# Designing a helical minibinder against a bacterial pyrophosphokinase

The site on this target is a largely helical surface where greasy side chains lie among acids, bases and amides. A binder has to cover the nonpolar atoms without crowding them, while leaving the polar groups either a partner or access to water. The target is 2-amino-4-hydroxy-6-hydroxymethyldihydropteridine pyrophosphokinase from Pseudomonadota, an enzyme of folate biosynthesis.

Target sequence: MSSHIVYLVLGTNLGNRYKNLSKARSEIDELPQTRISKKSKIFKSSAYGPIEQPFFFNLALEVETKLSPLLLLDYLQKVEKKLKREKNSHMKPRTIDIDIVFFDDLKIDKPKLTIPHYDWQNRDFFIKPLLEINCDQVKKAFSEINTEISQNLKSL

Starting binder, 74 residues: NPSGRPLTEAEKDRVYDGIRAANKRARALMSRVRNEPLSPGERAELLRQAQEAEDIIERLFARLDHHYALEAAQ

The predicted pose of the binder on its target:
């Protein structure tokens, strides 16, 4: 079975955010038939809205895996649960969020899993880290509007 | 602006922000082309502006590609 190229975005705004990202990366790299091939730097973004919250830390990973999309999702959800159960995580939403943004060039639209991620184009905290690790799918999405412009220019 | 040196972190942030801003502008212009009652001259002007925004996007991606090529060579 050939390996898949998968792009993940990790996010955290609770507890020791550097440690949360480090633990999550370690757990992901230990998944069966899975390894991290690229990692972005950490990007900081403010929480949306007027409510004061700690900055979100986000980073992107390129991952090589032989796992199927749903099996990978299941493992990633277990990593999220494992990190939520550490000493200080019981009271709040997530210590760590792990989002599958792209899985090869697949399109998946299931109740449990939408790939590409349904909101990725609206999230700077996905786009910036993914561009840093040279995610071609993000670049290709920008070229779709260029095609429309070119077609309209030809009709003049 | 391709140079013979890698971008600084601040320069990369400006490139990322520039790509996003130009893309938002191109999308807004094309939404007007699709949805507004435009004269032929108005349509042509909006398309020219959309092409200018796309040209910016292409230059900024080329700058990122060059940066990462320099890093990969090191």
């Amino acid at each position: 079975m050939s390996s898949h190229i998968v792009y993940l975005v990790l996010g955290t705004n609770l507890g020791n955010r550097y440690k949360n990202l480090s633990k999550a990366r370690s757990e992901i790299d230990e998944l069966p038939q899975t390894r991290i091939s690229k990692k972005s730097k950490i990007f900081k973004s403010s929480a949306y809205g007027p409510i004061e919250q700690p900055f979100f830390f986000n980073l992107a990973l390129e991952v090589e895996t032989k796992l199927s999309p749903l099996l990978l999702l299941d493992y990633l959800q277990k990593v999220e649960k494992k990190l939520k159960r550490e000493k200080n995580s019981h009271m709040k939403p997530r210590t760590i969020d792990i989002d599958i943004v792209f899985f090869d060039d697949l399109k998946i639209d299931k109740p449990k899993l939408t790939i590409p991620h349904y909101d990725w184009q609206n999230r700077d905290f996905f786009i910036k880290p993914l561009l840093e690790i040279n995610c071609d799918q993000v670049k290709k999405a920008f070229s779709e509007i260029n095609t429309e412009i070119s077609q309209n220019l030809k009709s003049l | 602006n391709p140079s013979g040196r890698p971008l600084t972190e601040a320069e990369k942030d400006r490139v990322y922000d520039g790509i996003r801003a130009a893309n938002k502008r191109a999308r807004a212009l094309m939404s007007r082309v699709r949805n507004e009652p435009l004269s032929p001259g108005e349509r042509a002007e909006l398309l020219r502006q959309a092409q200018e925004a796309e040209d910016i996007i292409e230059r900024l991606f080329a700058r990122l590609d060059h940066h990462y090529a320099l890093e990969a060579a090191q």

All structures here are computed, and each change in binding reflects how a predictive model rates the mutant's interface, with nothing measured. Each mutant carries one substitution in the template, meaning the best design so far. The first template is the starting binder, which the model cannot place on the target with confidence.

## The inward faces of the binder's helices

The first mutant is Y16->L, in binder helix 1. Because the template's placement is uncertain, Y16 has no dependable partners. Here Y16->L lowers predicted binding. The mutant's placement is uncertain too, so contacts cannot explain the drop.

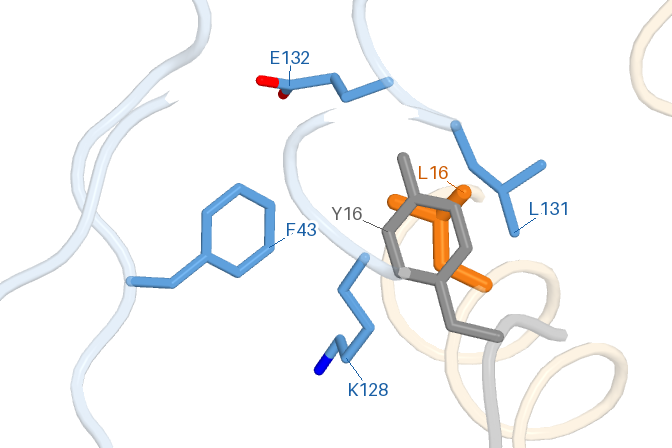
Y16->L near target F43, K128, L131 and E132, with the old side chain gray, the new one orange and target residues blue. These views use one predicted model apiece and draw its polar contacts as dashes; a bond that most other predictions lack is treated as absent in the text.

L47->Y puts an aromatic ring in helix 2, replacing a leucine that likewise has no reliable contacts. The mutant is predicted to be affinity-lowering. It finds no settled position on the target, and the cause remains open.

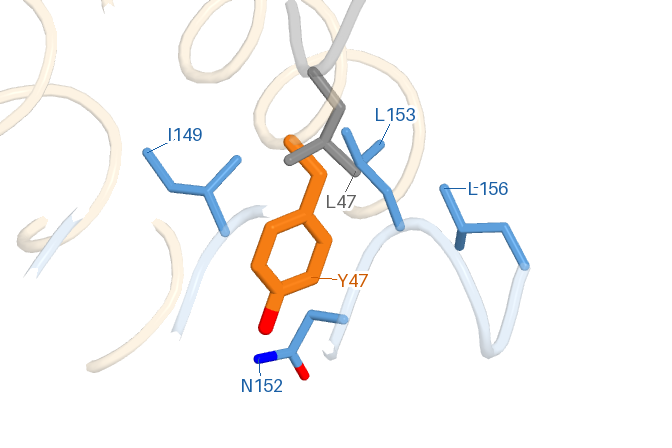
L47->Y near target I149, N152, L153 and L156.

Y16->D swaps the same unplaced tyrosine for a short acid. In the model, the change seems to hurt. Again there is no trustworthy complex from which to read a reason.

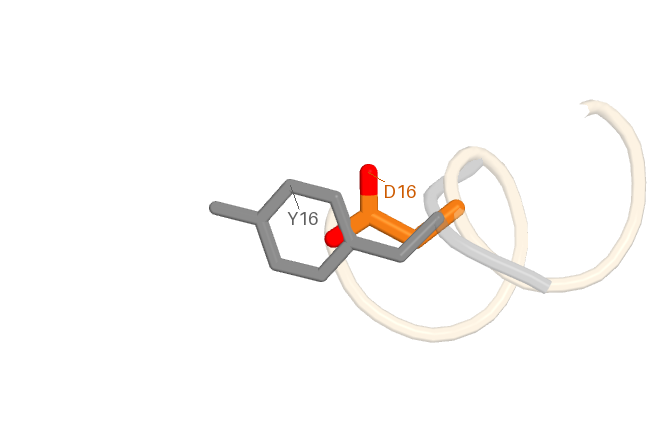
Y16->D with the old binder laid onto the new pose, and no target residue close enough to draw.

I19->L moves a branch point in a helix 1 side chain that has no established partners. This mutant is predicted to gain a great deal of affinity for the target. L19 lies against target L131 and F142, and the binder now has a defined position. Leucine suits a helix better than β-branched isoleucine does, and its shape probably fits this nonpolar patch better. The mutant becomes the template.

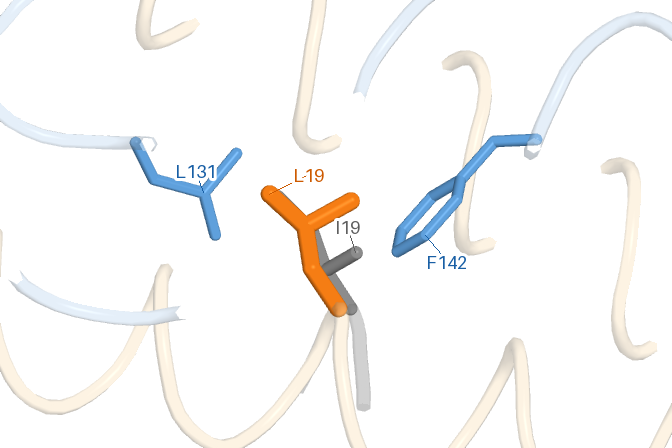
I19->L with target L131 and F142.

L19->F enlarges the residue that touches target L131 and F142. The model's call is worse. F19 keeps both partners, but binder M30 loses target N152 and binder F61 loses target L131. The ring may prop the helices away from the surface. Together with the isoleucine result, this suggests that shape matters here beyond hydrophobicity alone.

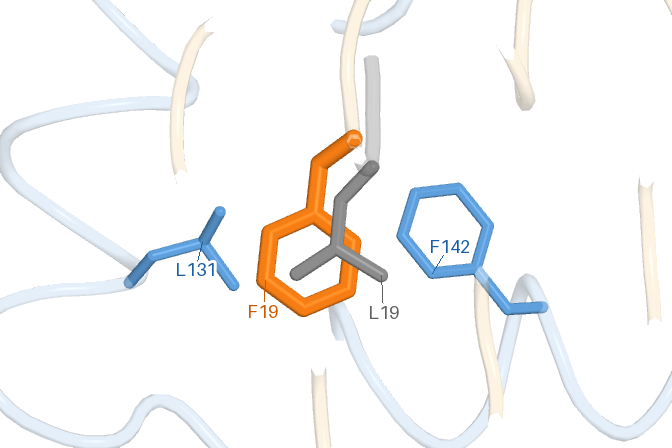
L19->F with target L131 and F142.

## Helix 2 along target F142, N146 and I149

E54->L removes an acid that rests against target N146 and I149. Here the substitution lowers predicted binding. L54 has the same neighbors, and the binder even adds contacts, A26 with target I145 and R34 with target E148. These do not account for the loss, though a wholly nonpolar side chain may be a poor match for the amide of N146.

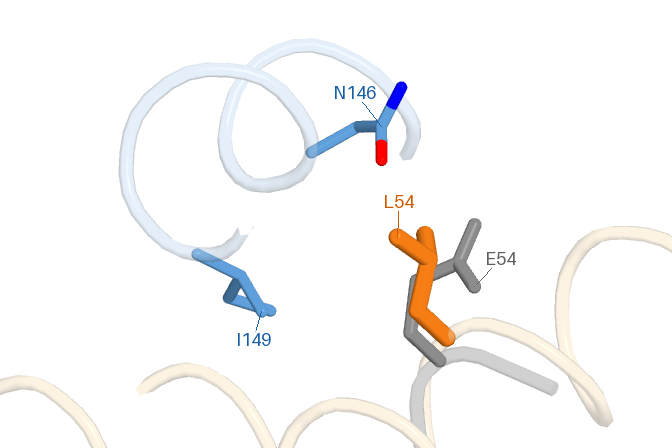
E54->L with target N146 and I149.

E54->K instead reverses the charge beside N146 and I149. This mutant is rated as affinity-enhancing in the prediction. K54 keeps both contacts, while binder A26 gains target I145 and binder L47 leaves target L153. Lysine can lay its methylene groups on I149 and keep its charged tip in water, which may explain its advantage. No new salt bridge appears, and the A26 contact also formed with leucine, so the reason is uncertain. K54 joins the template.

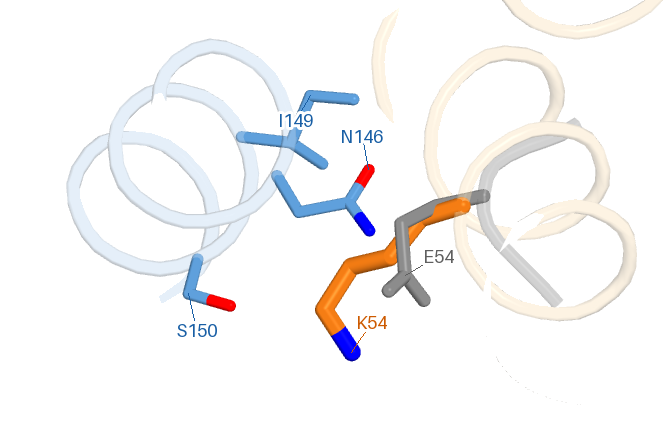
E54->K with target N146, I149 and S150.

I57->W places the largest side chain where isoleucine meets target F142. The change seems to hurt predicted binding badly. W57 still touches F142, but binder L19 and F61 both lose target L131, and A26 loses target I145. The indole probably acts as a wedge, disturbing the fit of both helices.

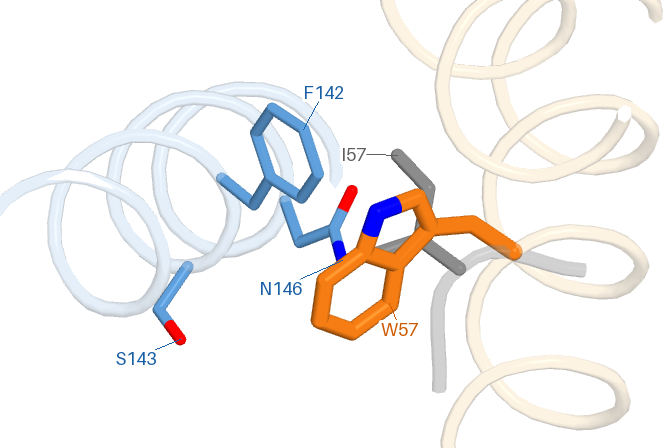
I57->W with target F142, S143 and N146.

## Helix 1 along target Q121 to E132

N23->L replaces an amide that hydrogen-bonds to target Q121 and touches F142. The mutant is expected to keep the affinity of the template. L23 retains only F142. Farther away, binder D65 loses its salt bridge to target K139, and Y68 loses its hydrogen bond to the backbone of target E132. A more nonpolar contact with F142 may just offset these losses. The template keeps N23.

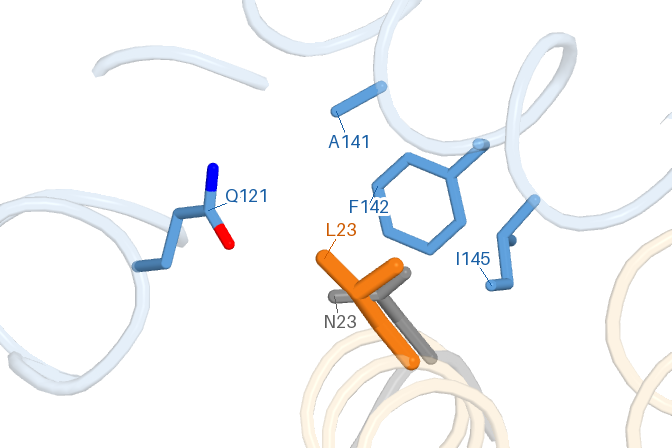
N23->L with target Q121, A141, F142 and I145.

Y16->E alters a tyrosine that, in the present template, spreads over target F43, K128, L131 and E132. The predicted call is no difference. E16 keeps L131 and E132, although it brings its negative charge close to that of E132. The ring thus looks dispensable in this pose. The earlier losses with leucine and aspartate came in a template without L19, so they are not directly comparable. Y16 stays.

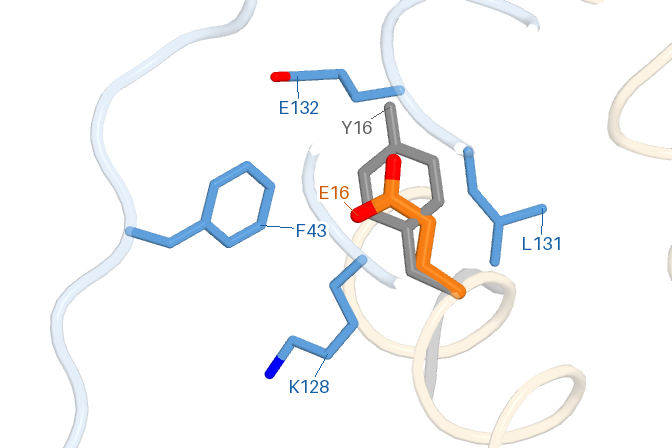
Y16->E with target F43, K128, L131 and E132.

R27->Y replaces an arginine that lies along target Q121 and hydrogen-bonds to both Q121 and N122. Here R27->Y lowers computed binding. Y27 contacts target I145 instead, the hydrogen bonds vanish, and binder A44 loses target L156. A flexible side chain with several donors likely serves these amides better than a rigid ring can.

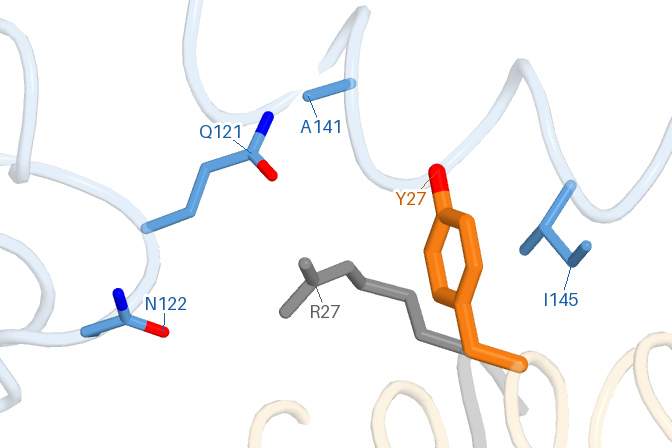
R27->Y with target Q121, N122, A141 and I145.

## The middle and C-terminal end of helix 2

F61->M changes a ring that sits against target L131, K139 and F142. The model marks this mutant as affinity-enhancing. M61 keeps K139 and F142, and binder L64 takes over the contact with L131. Binder I57 shifts from target F142 to N146. The slimmer, flexible methionine probably lets helix 2 settle more comfortably, and it is carried into the template.

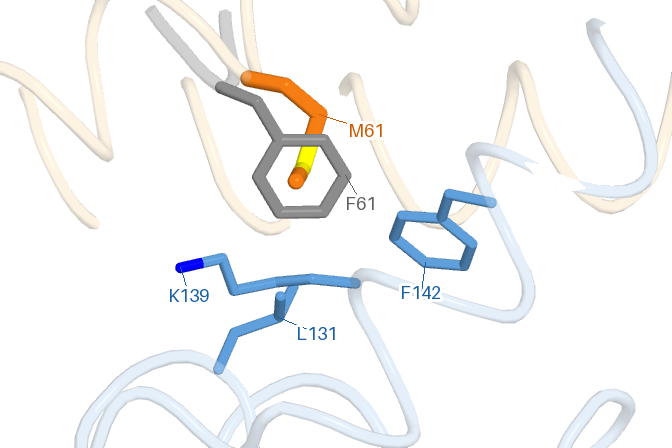
F61->M with target L131, K139 and F142.

A50->L enlarges an alanine that touches target I149. The change seems to do serious harm to modelled binding. L50 reaches target L153 as well as I149, binder L47 regains L153, and A26 picks up I149. On helix 1, however, L19 loses target L131, N23 loses its hydrogen bond to Q121, and R27 no longer lies along Q121. Extra bulk at a close approach probably tilts the binder, buying local contacts at the cost of distant ones.

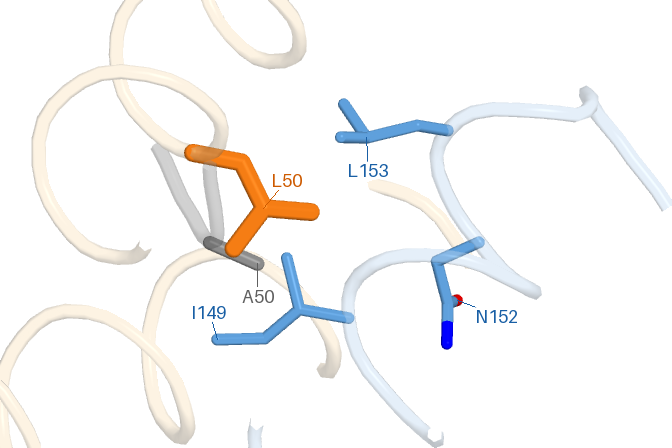
A50->L with target I149, N152 and L153.

Y68->D replaces a tyrosine that hydrogen-bonds to the backbone of target L131 and E132 and leans on E132 and N134. The mutant is predicted to hold on to the template's affinity. D68 only grazes N134. Binder I57 regains target F142, while the A26–I145, L64–L131 and D65–K139 contacts between binder and target disappear. That so much can change without cost suggests that this edge contributes little. Y68 is retained.

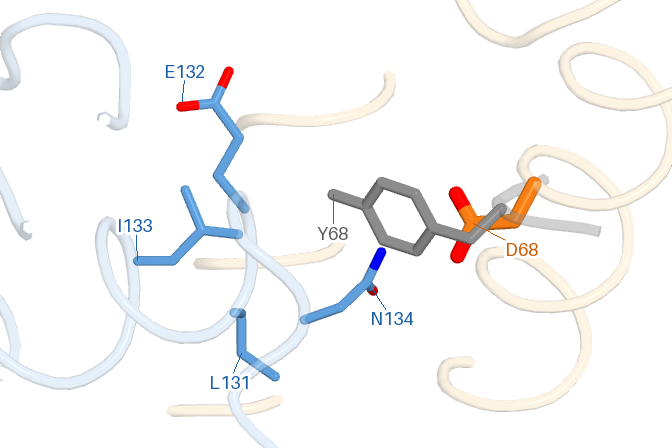
Y68->D with target L131, E132, I133 and N134.

## Helix 1 facing target W120, F142 and I145

N23->F puts an aromatic ring in place of the asparagine that bonds to target Q121 and touches F142. The computed call is better. F23 nestles among target W120, Q121, I127, A141, F142 and I145. Binder K24 also forms a salt bridge with target D124, and I57 returns to F142. Leucine was neutral here in an earlier template, so the gain probably needs a side chain large enough to fill this mostly nonpolar pocket. The mutant becomes the template.

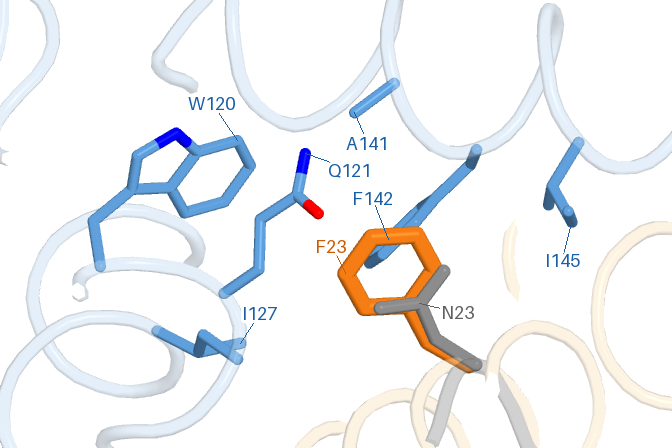
N23->F with target W120, Q121, I127, A141, F142 and I145.

A26->L adds bulk one turn along, where alanine meets target I145. Here the substitution sharply lowers predicted binding. The model can no longer seat the binder reliably, so no new contacts can be assigned. Most likely the helix passes too close to the target to leave room for leucine.

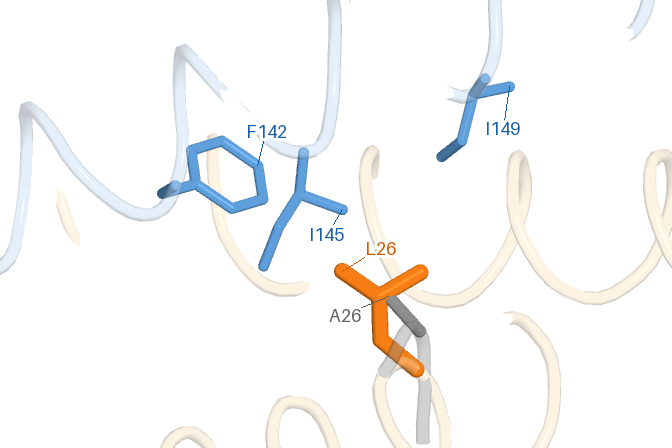
A26->L with target F142, I145 and I149.

## The edges near target N134 and L156

R43->S shortens an arginine in helix 2 that hydrogen-bonds to target N152 and S155. The mutant is predicted to be affinity-preserving. S43 has no lasting contact with the target, and binder A26 loses I145. The arginine's bonds are probably exposed, and worth little more than bonds to water. The template keeps R43.

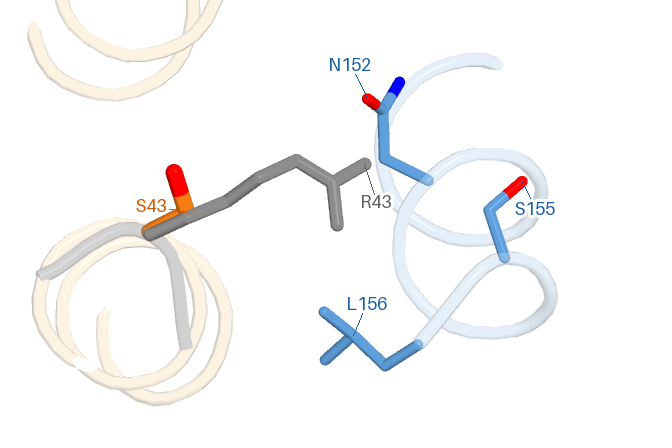
R43->S with target N152, S155 and L156.

Y68->H changes a tyrosine that now bonds to the backbone of target L131 and touches N134. In the prediction, the change seems to do nothing. H68 rests on N134 and hydrogen-bonds to it and to the backbone of E132, while binder Y16 gains a hydrogen bond to target E132. As with aspartate, the position appears tolerant, and Y68 stays.

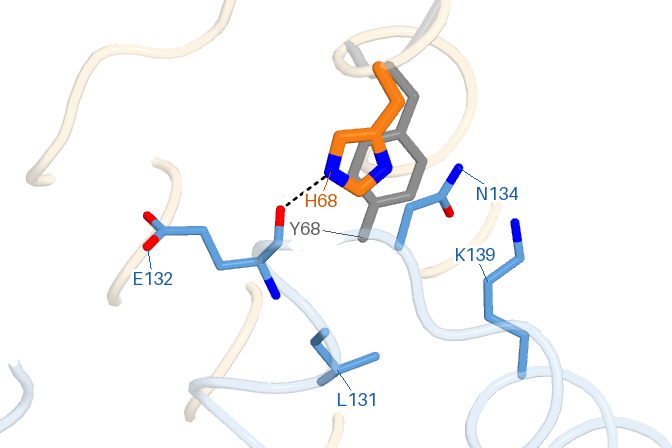
Y68->H with target L131, E132, N134 and K139.

L47->I reshapes a leucine lying against target N152 and L156. The mutant is expected to match the template's affinity. I47 keeps both partners and adds L153, while binder A26 loses target I145. Either aliphatic shape appears to fit this spot, and L47 is retained.

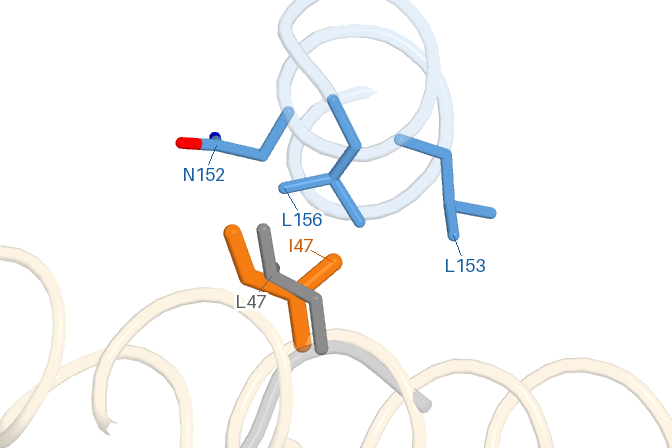
L47->I with target N152, L153 and L156.

## The whole interface

The best design combines I19->L, E54->K, F61->M and N23->F. Its predicted binding is far better than that of the starting binder, and its interface is modelled with confidence.

Final sequence: NPSGRPLTEAEKDRVYDGLRAAFKRARALMSRVRNEPLSPGERAELLRQAQEAKDIIERLMARLDHHYALEAAQ

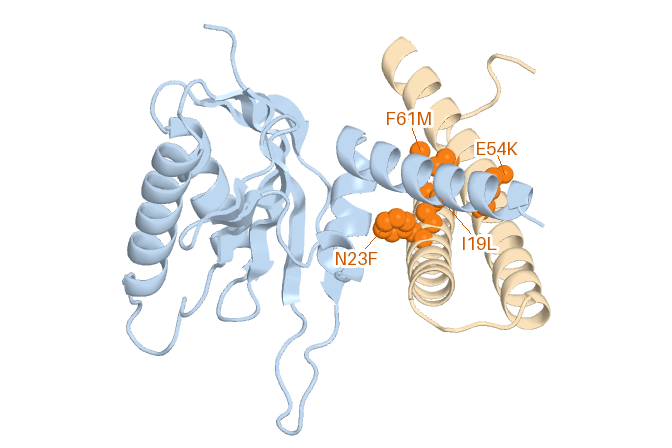
The whole final complex, with the target pale blue, the binder pale orange and side chains that differ from the start as orange spheres.

## What the target wants from a binder

The predictions favor a closely fitted nonpolar core around target L131, F142 and I145. Binder position 19 prefers leucine to either isoleucine or phenylalanine. Position 23 has room for an aromatic ring reaching toward target W120 and I127, while position 61 does better with flexible methionine than with phenylalanine.

Beside that core, the model favors long, positively charged side chains: binder R27 to hydrogen-bond with target Q121 and N122, and K54 along target N146 and I149. Salt bridges to target K41, D124, K128, E132, K139 and E148 border the final interface, but no substitution tests them directly. Binder positions 16, 43 and 68 tolerate the polar replacements tried once the binder is seated, and position 47 accepts leucine or isoleucine.

The main thing to avoid is bulk where the helices approach the target closely. The predictions strongly favor alanine over leucine at binder positions 26 and 50, and isoleucine over tryptophan at 57. A new local contact is of little use if it pulls the rest of the binder away from the target.